Engineer: The target is a DUF4258 domain-containing protein from Propionibacteriales, possibly just one domain of it: MGPAIYLGLVIADPSVVAKLHEKHTITLEQVREAIQWPAKARTAEETHPEHGWRVVAIGTAACGDTVLATLLPVPTWAGTAADTWVVLTARWVR

The starting binder is a nanobody: QVQLQESGGGLVQAGGSLRLSCAASGNIYSNDAMGWYRQAPGKEREFVAGITVFNITYYADSVKGRFTISRDNAKNTVYLQMNSLKPEDTAVYYCAVILIKSPNPYQKPAYWGQGTQVTVSS

The two are predicted to dock like this:
């Protein structure tokens, strides 16, 4: 069992937010409901052959449906809060 | 292996501008981060600016509003536009790559350039 992954703050670039809404019918708020602390998301690490290391998280939004998200930790540069993660992509799991 | 080459340093009067460039050679994943650090004589090396996926940027408080980091993904090149320069900005500026390989948010740069001198005269 590797070190625990703590999704303290989940952020997303505006272009990702738009794509999530338009392509996957999911909002950043729903992603946060499912995977951002205090939600109890399940997580795994993986390495994409082109993009590199990332985390996959799965959790349940307030509506009861399951979200799968991929995330990257944000380094703590210049006072960025520890345990901040940026969403790469997310979708509903059926 | 990654090699980094800075350019664009020099002497400039206070209030002036400089643009630093850093070309990276070697394999960098799209999820890895790049940044600029600086070290003035007698001081510890300090973070200046960083850029990660989707061109999300971060700045030290001392440079916010004056410096802009950007990246050309096609050329593996990162830039630092420095405006409204002050004598306190005088330092050797270093380009760096931070490999993202674990959940640890305190990862330090894995690769450094040789540095380029910036001198701001009063």
């Amino acid at each position: 069992m590797g070190p625990a992954i703590y999704l303290g703050l989940v952020i997303a670039d505006p272009s990702v937010v738009a794509k999530l809404h338009e392509k996957h019918t999911i909002t950043l708020e729903q992603v946060r409901e499912a995977i951002q602390w205090p939600a109890k998301a399940r997580t795994a690490e993986e390495t994409h052959p082109e993009h590199g290391w990332r985390v996959v998280a799965i959790g349940t939004a307030a509506c009861g449906d399951t979200v799968l998200a991929t995330l990257l930790p944000v380094p703590t540069w210049a006072g960025t809060a520890a345990d901040t993660w940026v969403v790469l992509t997310a979708r509903w799991v059926r | 292996q990654v090699q980094l080459q800075e350019s664009g340093g020099g002497l400039v009067q206070a209030g002036g501008s400089l643009r630093l460039s850093c070309a990276a050679s070697g394999n960098i994943y799209s999820n890895d981060a790049m940044g600029w650090y600086r070290q003035a004589p007698g001081k510890e090396r300090e973070f200046v600016a960083g850029i990660t996926v989707f061109n999300i940027t971060y700045y030290a408080d001392s440079v916010k509003g004056r410096f802009t980091i950007s990246r050309d993904n096609a050329k593996n090149t990162v830039y630092l536009q420095m405006n409204s320069l002050k004598p306190e900005d005088t330092a050797v500026y270093y380009c760096a790559v931070i490999l993202i390989k674990s959940p640890n948010p305190y990862q330090k740069p894995a690769y450094w350039g040789q540095g380029t001198q910036v001198t701001v005269s009063s």

How does it sit?

Analyst: Every structure and binding outcome here is computed, with nothing measured. Numbering runs sequentially along each chain, without an antibody scheme. The binder's CDR1 lies against the target loop from Glu50 to Gly52. CDR2 reaches the target's Asp13, Val16, Leu72, Val74 and Leu88, while CDR3 covers its Trp53 and Pro73. The target's Trp77 meets the binder's Ala33, Phe47, Tyr58 and Ile98.

Engineer: The first candidate pairs K101T with S102R in CDR3. Do they loosen the binder's hold?

Analyst: Yes, the predicted hold is reduced. Both original residues graze the target's Trp53, as does the new threonine. The arginine reaches further, hydrogen-bonding to the backbone of target Pro3 and forming a salt bridge with Glu45. However, the binder's Val53 leaves target Leu72, and its Ile100 leaves target Trp53. Exposed polar contacts may not repay lost nonpolar packing, though neither mutation can be blamed individually.

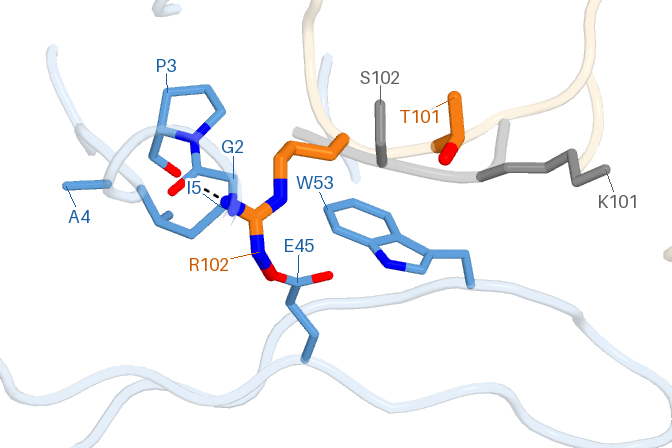
S102R and K101T near target Pro3, Glu45 and Trp53, with old side chains gray, new ones orange and target residues blue. These views use one predicted model apiece and draw its polar contacts as dashes; the text follows the consensus of the predictions, so the two can differ.

Engineer: Give me a call on N31D in CDR1 with S102D in CDR3: keep, cut, or indifferent?

Analyst: Cut; predicted binding worsens. The binder's Asn31 hydrogen-bonds to the backbone of target His51 and Trp53. Aspartate gives up those bonds for a salt bridge with target Arg54, while Asp102 finds no lasting partner. Losing the amide's hydrogen-bond donor could matter, but the pair leaves that unproven.

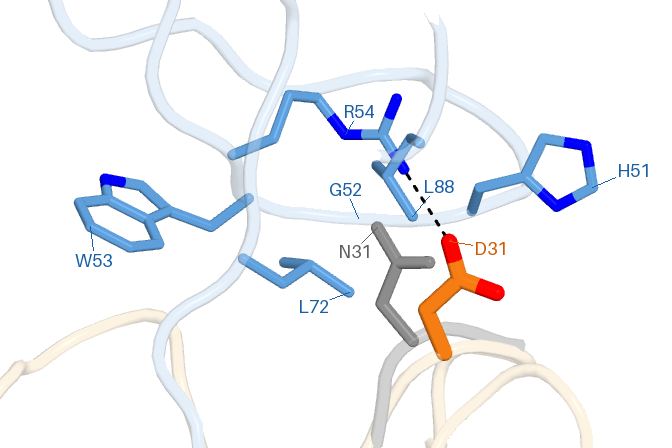
N31D beside target His51, Trp53, Arg54 and Leu72.

Engineer: Does the nanobody bind better with F54G?

Analyst: No, it is predicted to bind about the same. This CDR2 phenylalanine rests on the target's Asp13, Val16 and Leu88, whereas glycine only brushes Asp13. The binder's Ile56 picks up target Ile11, which may compensate. The ring seems to contribute less than its contacts suggest.

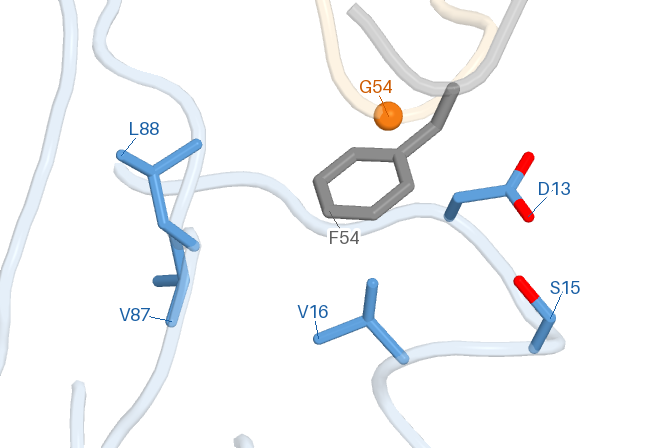
F54G near target Asp13, Val16 and Leu88.

Engineer: Is the G50H variant worth synthesizing if my goal is tighter binding?

Analyst: No, it is predicted to bind far worse. The binder's Gly50, in CDR2, sits just within reach of target Trp77. With histidine there, the complex has no reliable arrangement, so I can't describe new contacts. Possibly the glycine leaves room that the tryptophan needs.

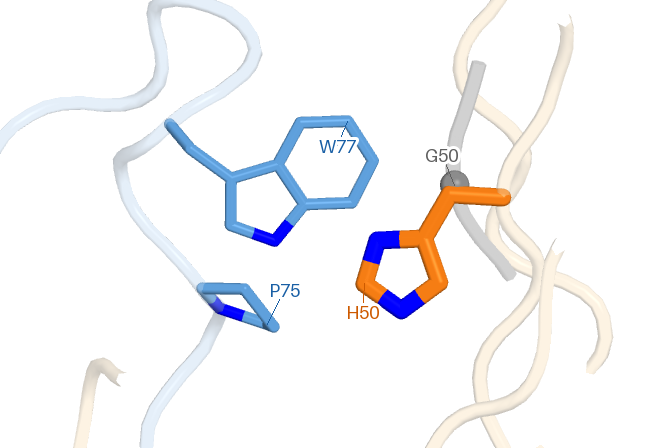
G50H beside target Pro75 and Trp77.

Engineer: Does Q107E weaken the hold?

Analyst: No, the modelled hold becomes firmer, and this candidate becomes the incumbent. Neither glutamine nor glutamate at this CDR3 position keeps in contact with the target. Elsewhere, the binder's Tyr29 gains target Pro49, its Ser30 gains a backbone bond with Glu50, and its Thr52 meets Pro75, while some other contacts fade. The new negative charge may act indirectly; the contacts don't settle how.

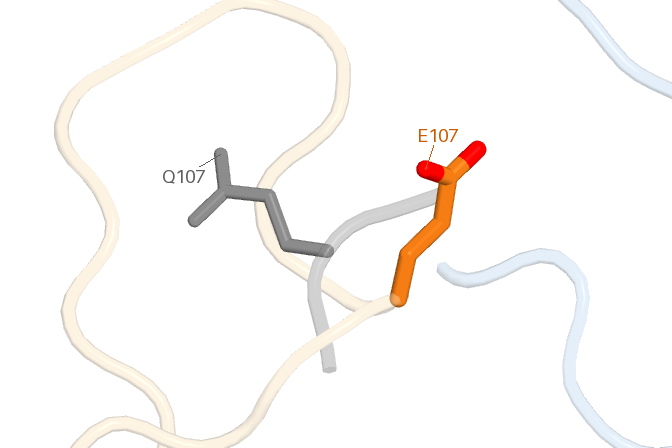
Q107E, with no target residue close enough to be drawn.

Engineer: Keep or cut N31A?

Analyst: Cut; computed binding worsens. In CDR1, Asn31 lies against the target's His51 and bonds to it through both backbone and side chain. Alanine retains only the packing on target Leu72, and the neighbouring binder residues lose their contacts with target Pro49 and Glu50. Together with the aspartate candidate, this suggests that the amide helps fasten CDR1 to that loop.

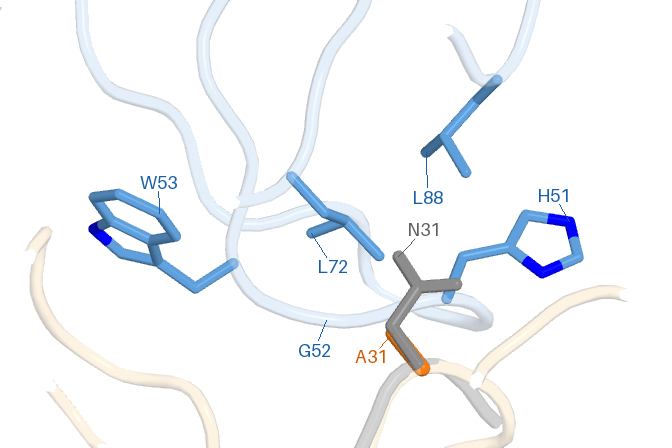
N31A near target His51 and Leu72.

Engineer: Is binding any better with I56M?

Analyst: Yes, it is predicted to be better, so I56M joins Q107E in the incumbent. In CDR2, isoleucine skims the target's Asp13 and Val86, while methionine skims Ile11 and Val86. A flexible, unbranched chain may suit that nonpolar pair, but such light contacts explain little.

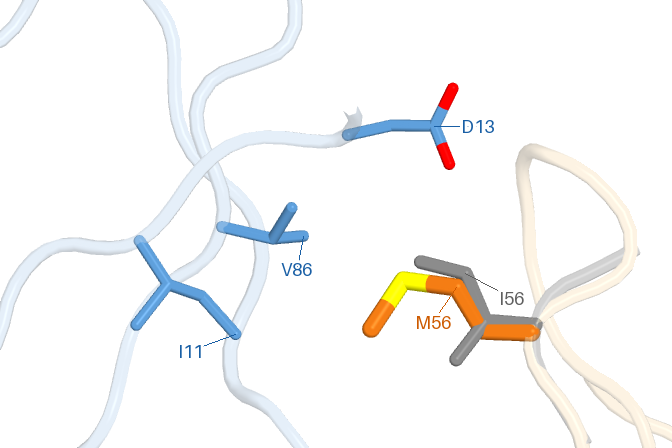
I56M near target Ile11, Asp13 and Val86.

Engineer: Would I98M be worth making for tighter binding?

Analyst: No, it is expected to bind worse. Both side chains at this CDR3 position lie against target Trp77, though with methionine CDR1 loses its contact with target Pro49 and its backbone bond to Glu50. The stiffer, branched isoleucine may support the tryptophan better, but the local contacts show no difference.

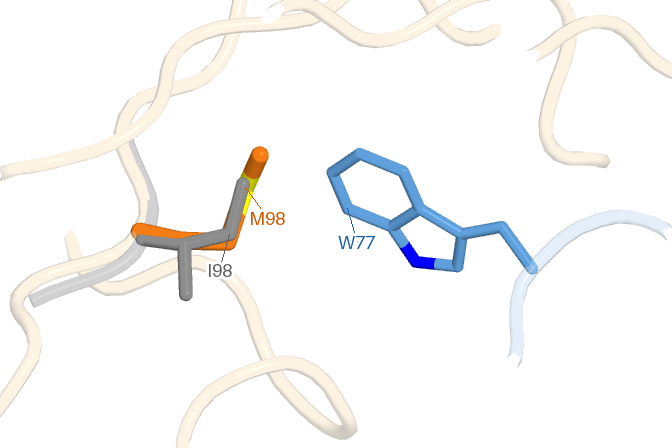
I98M beside target Trp77.

Engineer: Does G50Y reduce the binder's grip?

Analyst: Yes, the predicted grip is greatly reduced. Where the binder's glycine hardly reaches target Trp77, tyrosine presses on both Pro75 and Trp77. Meanwhile the binder's Tyr29 comes off target Pro49 and Glu50, and its Val53 comes off Leu72. As with histidine, I infer crowding: a ring can add local contacts while spoiling the wider fit.

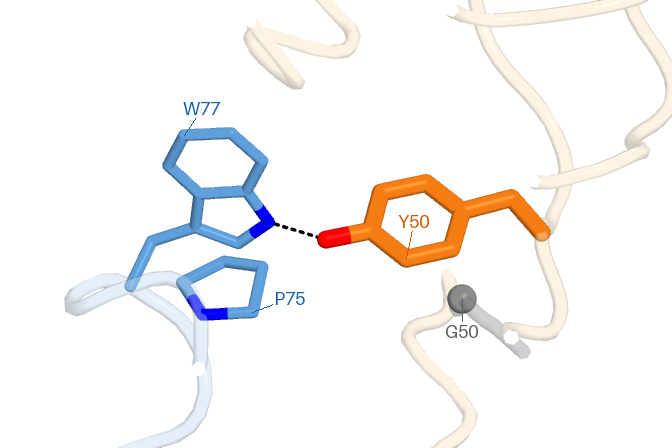
G50Y beside target Pro75 and Trp77.

Engineer: What's your call on S30I in CDR1 together with G50P in CDR2?

Analyst: Cut; modelled binding worsens. Isoleucine keeps the backbone bond to target Glu50 but replaces serine's hydrogen bond to His51 with packing. Proline makes fuller contact with target Trp77 than glycine does, and the binder shifts, its framework Phe47 losing that tryptophan. Either the lost bond or the added bulk could be responsible.

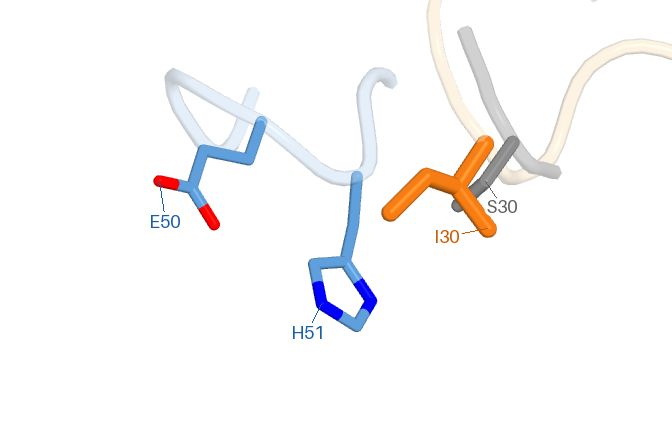
S30I beside target Glu50 and His51.

Engineer: Does it bind better with G50D and I100L?

Analyst: No, the prediction is far worse. In the incumbent, CDR2's Gly50 borders target Trp77, and CDR3's Ile100 rests on target Trp53 and Pro73. This candidate yields no trustworthy placement on the target. Given the other replacements of Gly50, I suspect the charged aspartate, but leucine's effect isn't isolated.

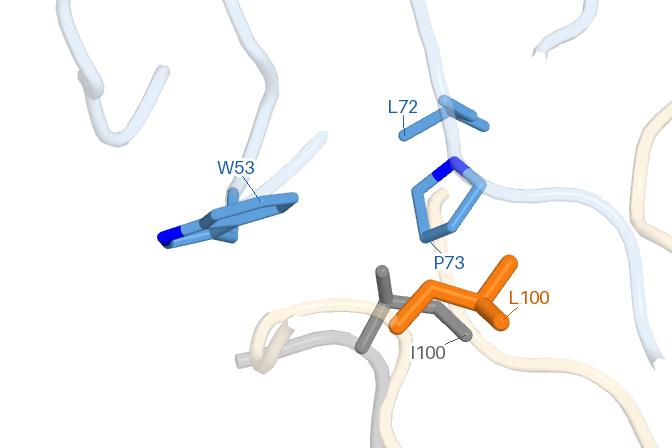
I100L near target Trp53, Leu72 and Pro73, with the variant laid onto the earlier design's pose.

Engineer: Is T52D worth synthesizing?

Analyst: No, it is expected to bind far worse. The binder's Thr52, in CDR2, sits against target Pro75, and aspartate only just reaches it. The binder's Val53 also loses target Leu72, and its Tyr58 loses Val74. A carboxylate is costly to strip of water, and this largely nonpolar patch probably offers nothing in return.

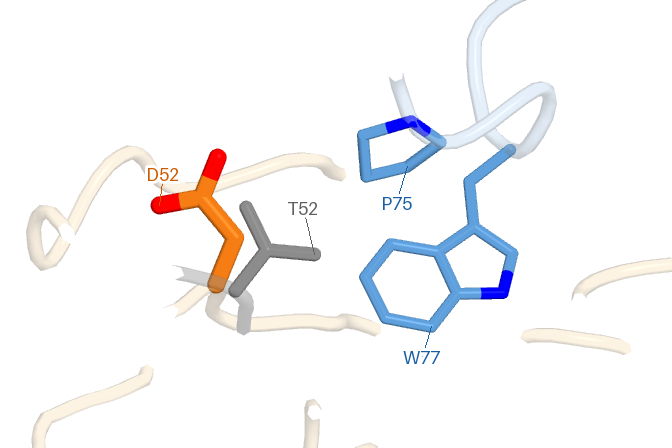
T52D near target Pro75 and Trp77.

Engineer: Does Y58R loosen the hold?

Analyst: Yes, the computed hold is much weaker. This CDR2 tyrosine spans the target's Val74, Pro75 and Trp77. Arginine keeps Trp77 and reaches Ala78 but abandons the other two, and further CDR1 and CDR2 contacts slip. A broad ring seems to cover this hydrophobic stretch better than a flexible, charged chain.

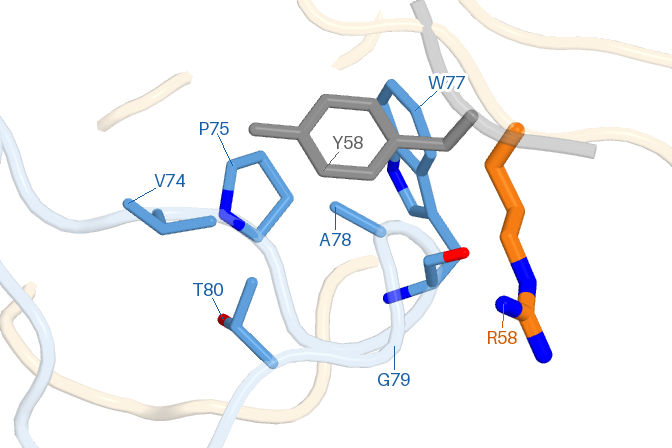
Y58R beside target Val74, Pro75, Trp77 and Ala78.

Engineer: Keep, cut, or indifferent on I100F?

Analyst: Cut; predicted binding worsens. Phenylalanine keeps this CDR3 position's contacts with target Trp53 and Pro73, and adds Leu72 and Pro75. But the binder's Tyr58 loses target Pro75, and its Tyr106 loses Pro73. The larger ring appears to displace its neighbours.

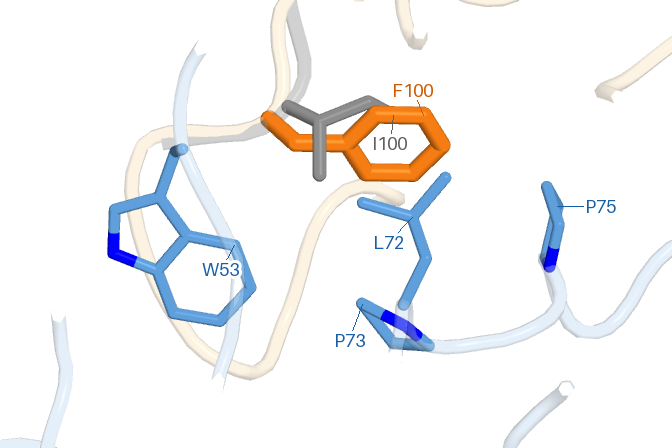
I100F among target Trp53, Leu72, Pro73 and Pro75.

Engineer: Does P103G make it bind better?

Analyst: No, the modelled binding is worse. This CDR3 proline nestles against the target's Trp53 and Trp85, whereas glycine makes no lasting contact. The binder's Ser102 gains a hydrogen bond to target Glu45 and packing on Trp53, apparently too little to compensate. Proline probably supplies both a good surface for aromatic rings and stiffness for the loop.

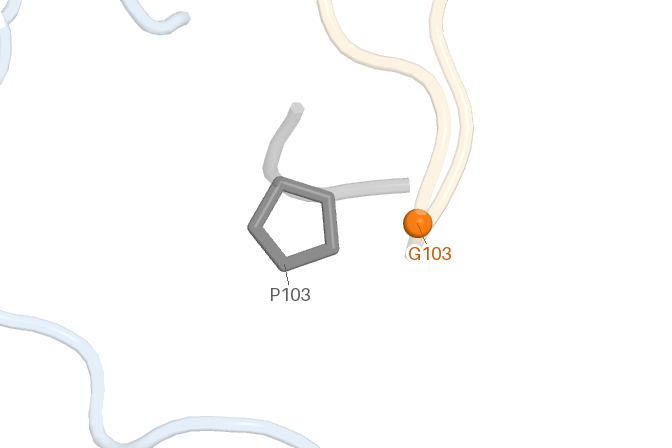
P103G, with the old binder laid onto the new pose and no target residue close enough to be drawn.

Engineer: If I want tighter binding, should I make T52I in CDR2 with K101R in CDR3?

Analyst: Yes, it is likely worth it: predicted binding improves, and both mutations enter the incumbent. Isoleucine keeps threonine's contact with target Pro75 and adds Trp77. Arginine makes the same backbone hydrogen bond to target Trp53 as lysine. CDR1 gives up its Pro49 contact and Glu50 backbone bond on the target, so those seem expendable. Extra nonpolar surface at binder position 52 would fit the aspartate result, but neither mutation is tested alone.

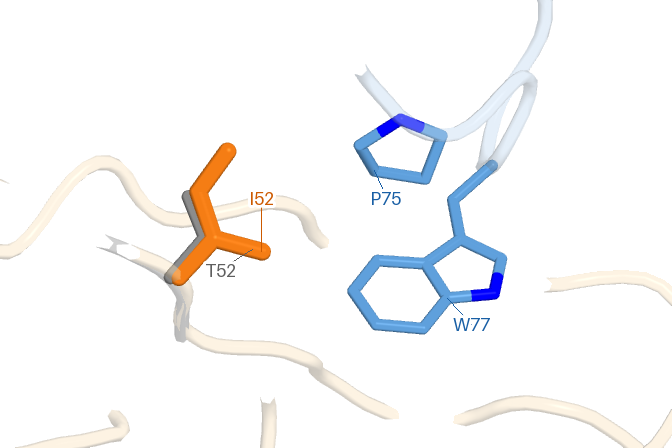
T52I beside target Pro75 and Trp77.

Engineer: Does Y106S reduce the hold?

Analyst: No, the predicted hold is about the same, and the incumbent stays. This CDR3 tyrosine hydrogen-bonds to the backbone of target Pro73 and lies along Pro73, Val74, Pro75 and Trp77. Serine keeps none of that. However, the binder's Ala33 gains target Trp77, its Phe47 gains Ala78, and its Ile52 moves from Pro75 to Val74, so the interface may resettle enough to compensate.

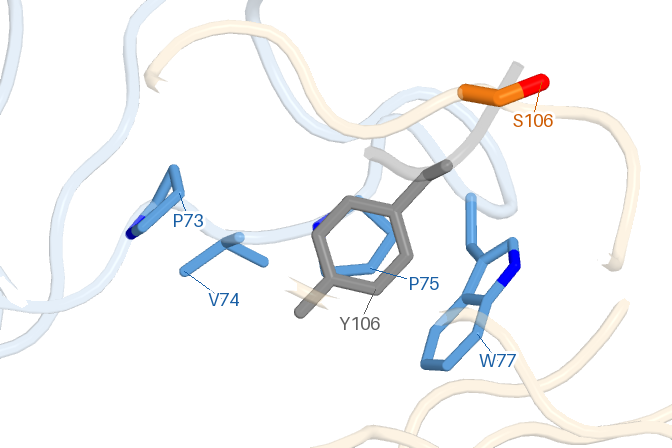
Y106S near target Pro73, Val74, Pro75 and Trp77.

Engineer: Which design comes out best overall?

Analyst: The incumbent, carrying T52I, I56M, K101R and Q107E. It is predicted to bind far better than the start, with a confidently modelled interface.

Its sequence is: QVQLQESGGGLVQAGGSLRLSCAASGNIYSNDAMGWYRQAPGKEREFVAGIIVFNMTYYADSVKGRFTISRDNAKNTVYLQMNSLKPEDTAVYYCAVILIRSPNPYEKPAYWGQGTQVTVSS

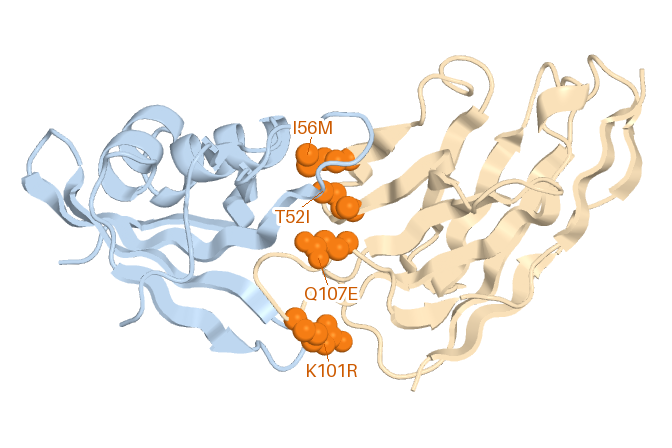
The whole final complex, with the target pale blue, the binder pale orange and the side chains that differ from the start as orange spheres.

Engineer: So what does this target want from a binder?

Analyst: The predictions favor well-fitted nonpolar cover for the target's stretch from Leu72 to Trp77. On the binder, that means an aromatic Tyr58, branched Ile98 and Ile100, probably isoleucine at 52, and glycine at 50 to leave room beside the target's Trp77. They also favor the binder's Pro103 against target Trp53 and Trp85, and the amide of its Asn31 bonded to the backbone of target His51.

At the binder's margins, Met56 and Glu107 help in the models for less obvious reasons, and Arg101 is supported only alongside Ile52. Its Phe54 and Tyr106 can each be replaced with little predicted change, despite their broad contacts.

The predictions argue against bulk at binder positions 50 and 100, charge at 52 and 58, and stripping the side chain from 31 or 103. They give little reason to chase a salt bridge or an extra contact that unseats the packing around it.